The target is a eukaryotic cyclin-like domain-containing protein.

Target sequence: MQKESRTVTLQNGKRRIQQLASQMNLNQHCVDTAFNFFKMAVSKQMTRGRKHTHVIAACLYLTCRAEKTPHMLLDFSDVLQVNVYTLGRTYLHLAKELCINLPDVGQ

Starting nanobody, numbered sequentially along the chain: QVQLQESGGGTVQPGGSLKLSCSAAPETNFRVTAMGWFRQAPGQEREFVAGITWRSGKIYYADSVKGRFTISRDNAMNAVYLQMNSVKAEDTAVYYCAALAIIRRGDYPYDSFYWGQGTQVTVSS

All structures and effects described here come from computer prediction and may not match real binding.

What happens when the nanobody takes G51F and Y110R together? G51 in CDR2 only grazes target Y85, while Y110 in CDR3 rests against target R65.

Prediction: The candidate is inferior to the starting design by the score, with no reliable binding pose. Phenylalanine may crowd target Y85, or arginine may repel target R65, but the effects cannot be separated.

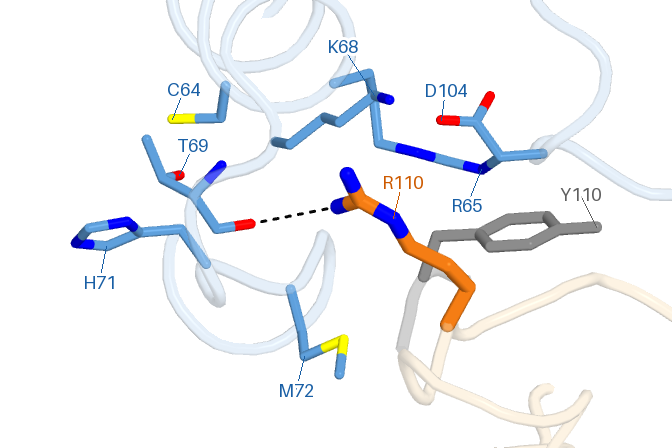
Y110R near target R65, K68 and M72, with the old side chain gray, the new one orange and target residues blue. Throughout, dashed lines are the polar contacts of just the one model drawn; the text follows the consensus of the predictions, so the two can differ.

How does Y108D fare, replacing a CDR3 tyrosine that lies against target K68?

Prediction: It is expected to reduce affinity, and the pose becomes uncertain. Although aspartate could pair with lysine, the ring's contact with that long side chain probably matters more.

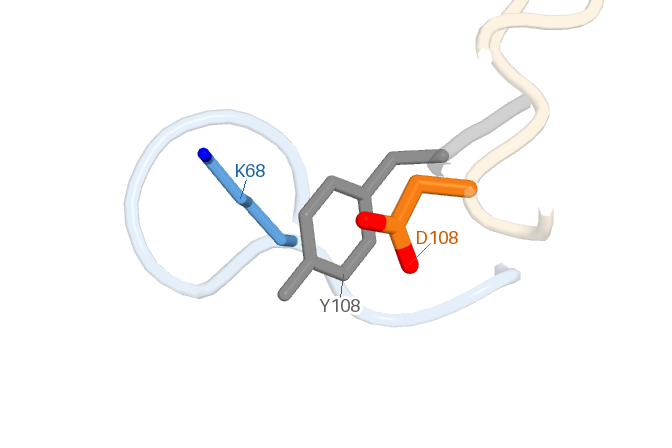
Y108D beside target K68.

What does F113S do in CDR3, where the phenylalanine nestles among target L73, Y85, G88 and L92?

Prediction: This candidate is predicted to bind more weakly and has no dependable pose. Small, polar serine likely leaves this largely hydrophobic patch unfilled.

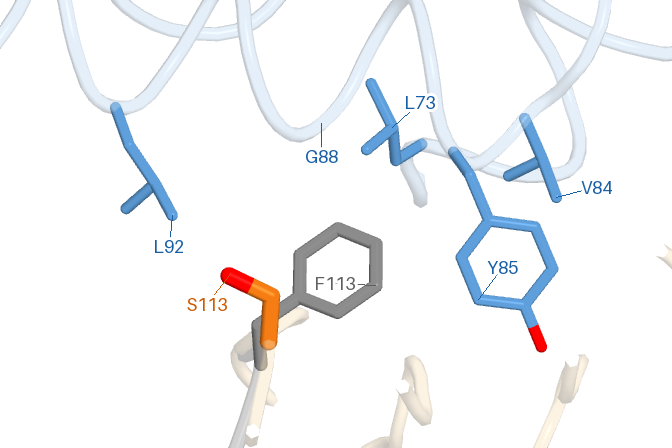
F113S among target L73, Y85, G88 and L92.

What about D111L? This CDR3 aspartate hydrogen-bonds to target Y61 and the backbone of target L73, and touches target M72. Its own backbone bonds to target Y61 and R65.

Prediction: The candidate is inferior by the score and cannot be placed with confidence. Leucine is similar in size, but its side chain cannot accept hydrogen bonds, which may explain the loss.

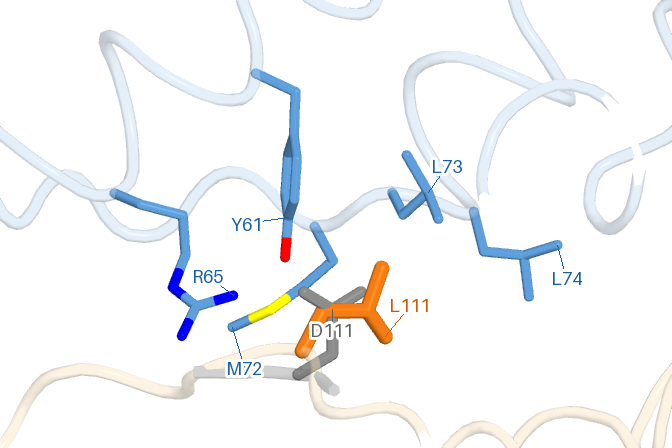
D111L overlaid on the starting pose, near target Y61, R65 and L73.

How do T33M and Y110V work together? T33 in CDR1 just brushes target L74, and Y110 leans on target R65.

Prediction: The pair is expected to reduce affinity, leaving the pose unresolved. Losing the aromatic ring beside target R65 is a plausible cause, as in the earlier Y110 candidate, though neither isolates it.

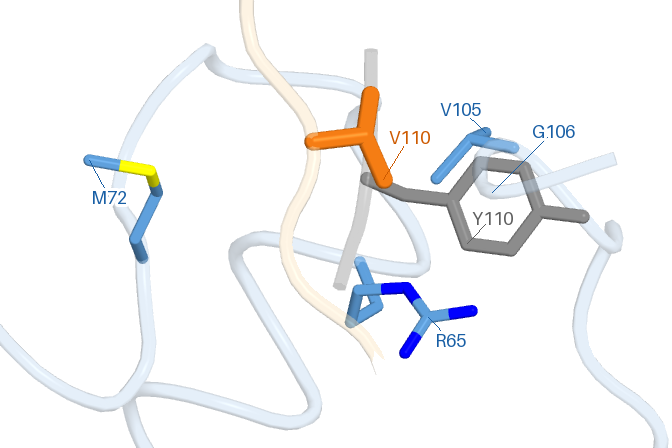
Y110V near target R65, M72 and V105.

What follows from A34R, at a CDR1 alanine in contact with target Y85?

Prediction: Weaker binding is predicted, with no trustworthy pose. A long, charged side chain probably cannot fit where a methyl group meets the target's ring.

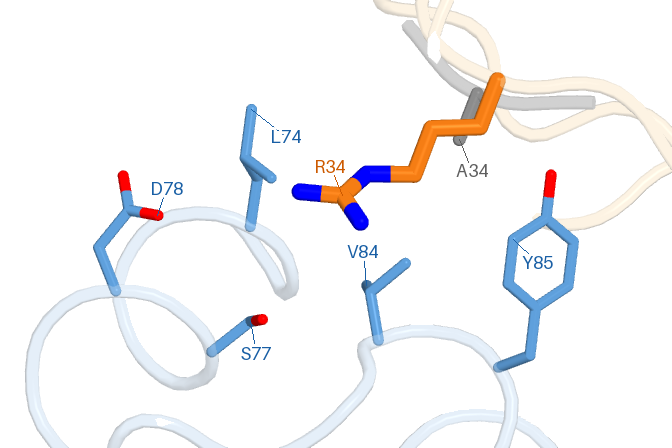
A34R near target L74, D78 and Y85.

What is the effect of D111Y, at the aspartate bonded to target Y61, R65 and L73?

Prediction: By the score it is inferior, and no clear pose emerges. Tyrosine can form hydrogen bonds but, like leucine, seems unable to reproduce those of the compact carboxylate.

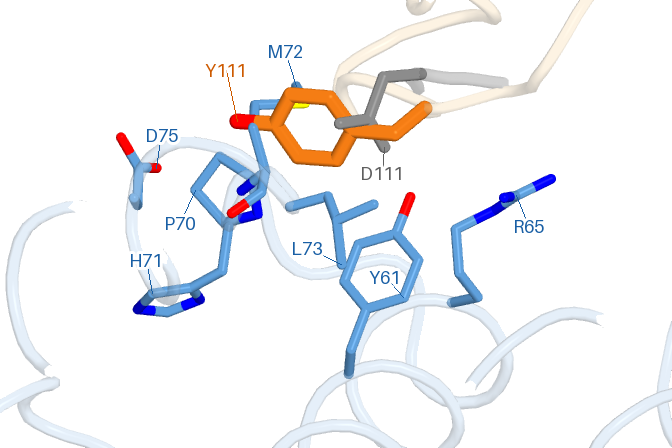
D111Y overlaid on the starting pose, near target Y61, R65 and L73.

What does G51R do to the design, given that the glycine scarcely reaches target Y85?

Prediction: Affinity is expected to fall, and the placement is unreliable. The glycine may matter for the room it leaves the target's tyrosine.

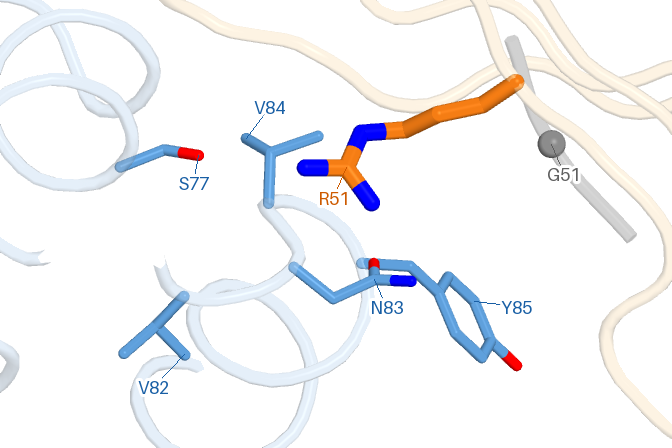
G51R near target N83, V84 and Y85.

And G51W, which puts an aromatic ring at that same glancing contact with target Y85?

Prediction: It is predicted to bind more weakly, again without a settled pose. Both charged and aromatic replacements lose ground, suggesting a problem of bulk or backbone flexibility.

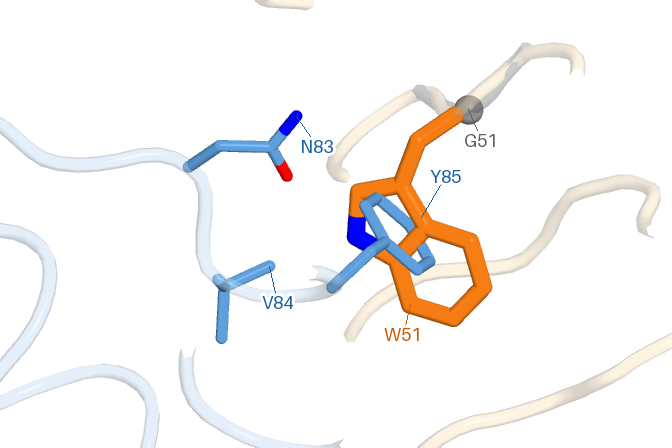
G51W overlaid on the starting pose, near target N83, V84 and Y85.

What comes of S56G, at a CDR2 serine with no lasting target contact?

Prediction: The candidate is about level by the score, so the starting design remains the current lead. G56 makes no steady contact either. Neighbouring nanobody R55 now touches target L74, hydrogen-bonds to its backbone and forms a salt bridge with target D78, without evident net benefit.

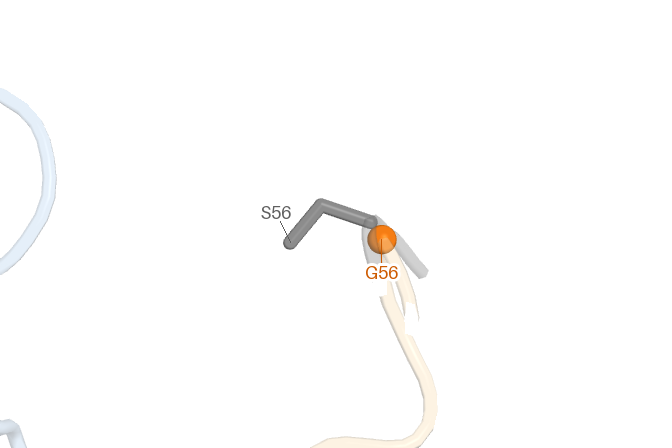
S56G, with no target residue close enough to draw.

How does the combination of T33V and S112E perform? T33 lightly touches target L74, while S112 in CDR3 has no stable contact.

Prediction: It is expected to enhance affinity and becomes the current lead. V33 sits against target L74, and E112 forms a salt bridge with target R65. Nanobody R55 also pairs with target D78, and D111 gains a hydrogen bond to the backbone of target L74. Better hydrophobic fit and complementary charge may both help, but neither mutation is tested alone.

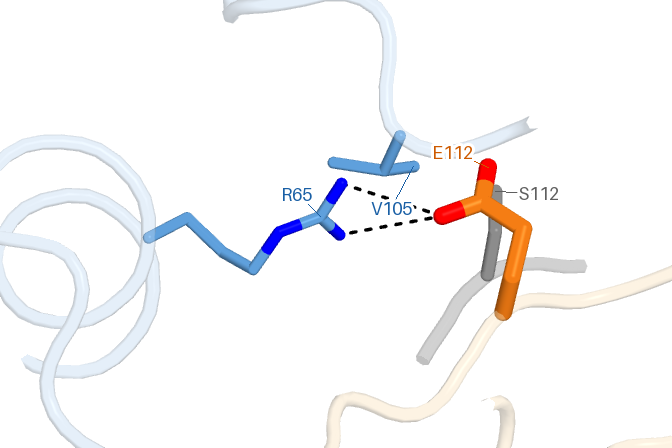
S112E near target R65 and V105.

What about D111N on this lead? The aspartate bonds to target Y61 and the backbone of target L73 and L74.

Prediction: The candidate is predicted to bind much more weakly, with no credible pose. Asparagine keeps the shape but loses the charge and swaps an acceptor oxygen for a donor group. The target's backbone NH groups likely favor a full carboxylate.

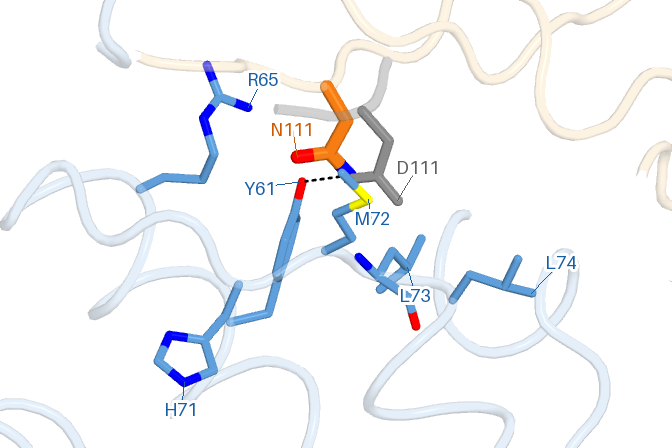
D111N near target Y61, L73 and L74.

What does F30Y change, at a CDR1 position that makes no consistent contact with the target?

Prediction: The candidate is superior by the score and takes over as the current lead. Y30 makes no steady contact either. Elsewhere, nanobody P109 meets target P70, while E112 hydrogen-bonds to target Y91 and touches target D104. The effect seems indirect, and the contacts do not reveal how it arises.

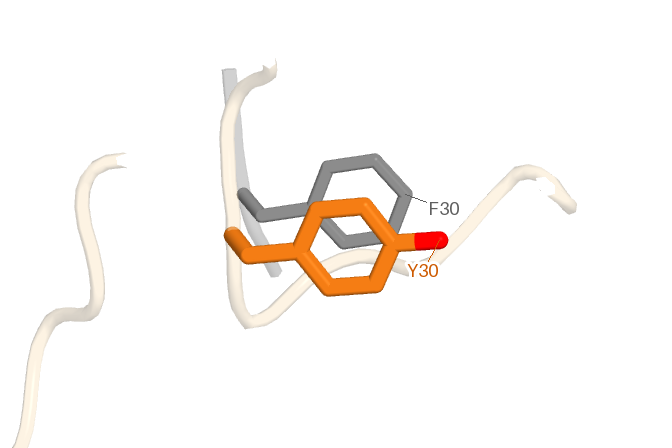
F30Y, with no target residue near enough to show.

How do Y60S and D111V fare together? Y60 in CDR2 lies against target N83 and Y85, while D111 bonds to target Y61, R65, L73 and L74.

Prediction: They are expected to reduce affinity sharply, and the pose is no longer dependable. Losing the carboxylate could suffice, judging by the other D111 candidates, so the cost of Y60S is unknown.

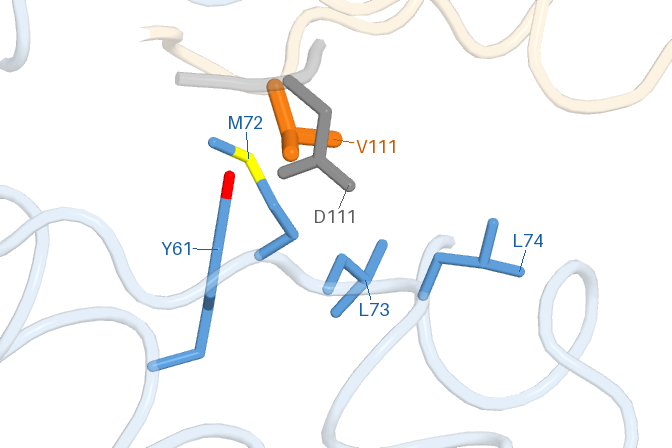
D111V overlaid on the lead's pose, near target Y61, L73 and L74.

What happens with Y108R, at the tyrosine resting on target K68?

Prediction: It is inferior to the current lead by the score. R108 still touches target K68 and hydrogen-bonds to its backbone, and nanobody F48 reaches target N83. However, nanobody P109 loses target P70, and E112 loses target D104. With both charged replacements faring worse, the neutral ring may seat this loop better.

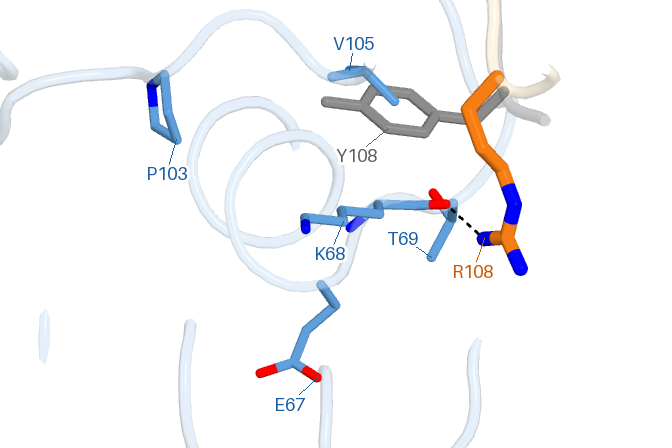
Y108R near target E67, K68 and T69.

What does P109I do in CDR3, where the proline contacts target P70 and M72?

Prediction: The candidate is predicted to bind more tightly and becomes the current lead. I109 keeps only the contact with target M72. Further along, nanobody Y114 touches and hydrogen-bonds to target D104, and W115 makes a backbone-to-backbone hydrogen bond with target Q107. Releasing proline's constraint may let the loop settle against the target's C-terminal stretch.

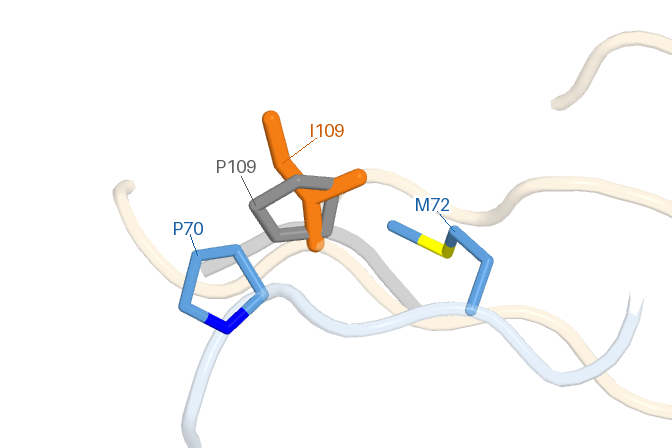
P109I beside target P70 and M72.

The best design overall carries F30Y, T33V, P109I and S112E. It is far superior to the start by the score, and its interface is modelled with confidence.

Final sequence: QVQLQESGGGTVQPGGSLKLSCSAAPETNYRVVAMGWFRQAPGQEREFVAGITWRSGKIYYADSVKGRFTISRDNAMNAVYLQMNSVKAEDTAVYYCAALAIIRRGDYIYDEFYWGQGTQVTVSS

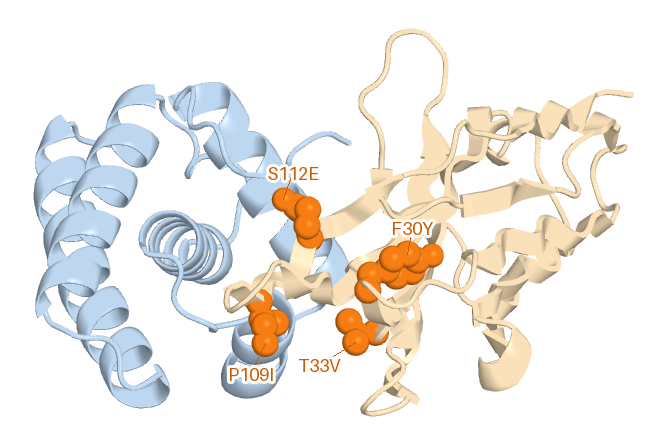
The final complex, with the target pale blue, the nanobody pale orange and the mutated side chains as orange spheres.

What does this target want from a binder? The predictions favor a CDR3 anchored by aspartate at 111, bonding to target Y61 and the backbone of target L73 and L74, and phenylalanine at 113, against target L73, Y85 and G88. They also favor tyrosine at 108 beside target K68, isoleucine at 109 on target M72, and probably tyrosine at 110 beside target R65. Glutamate at 112 for target R65 and valine at 33 for target L74 are favored as a pair, and tyrosine at 30 appears to help indirectly.

Target Y85 is surrounded by nanobody F38, F48 and Y60, while nanobody E45 pairs with target R89, and R55 with target D75 and D78, though none of these is tested alone. The predictions argue against bulk at nanobody positions 34 and 51, charge at 108, a small polar residue at 113 and, above all, replacing D111, even with asparagine.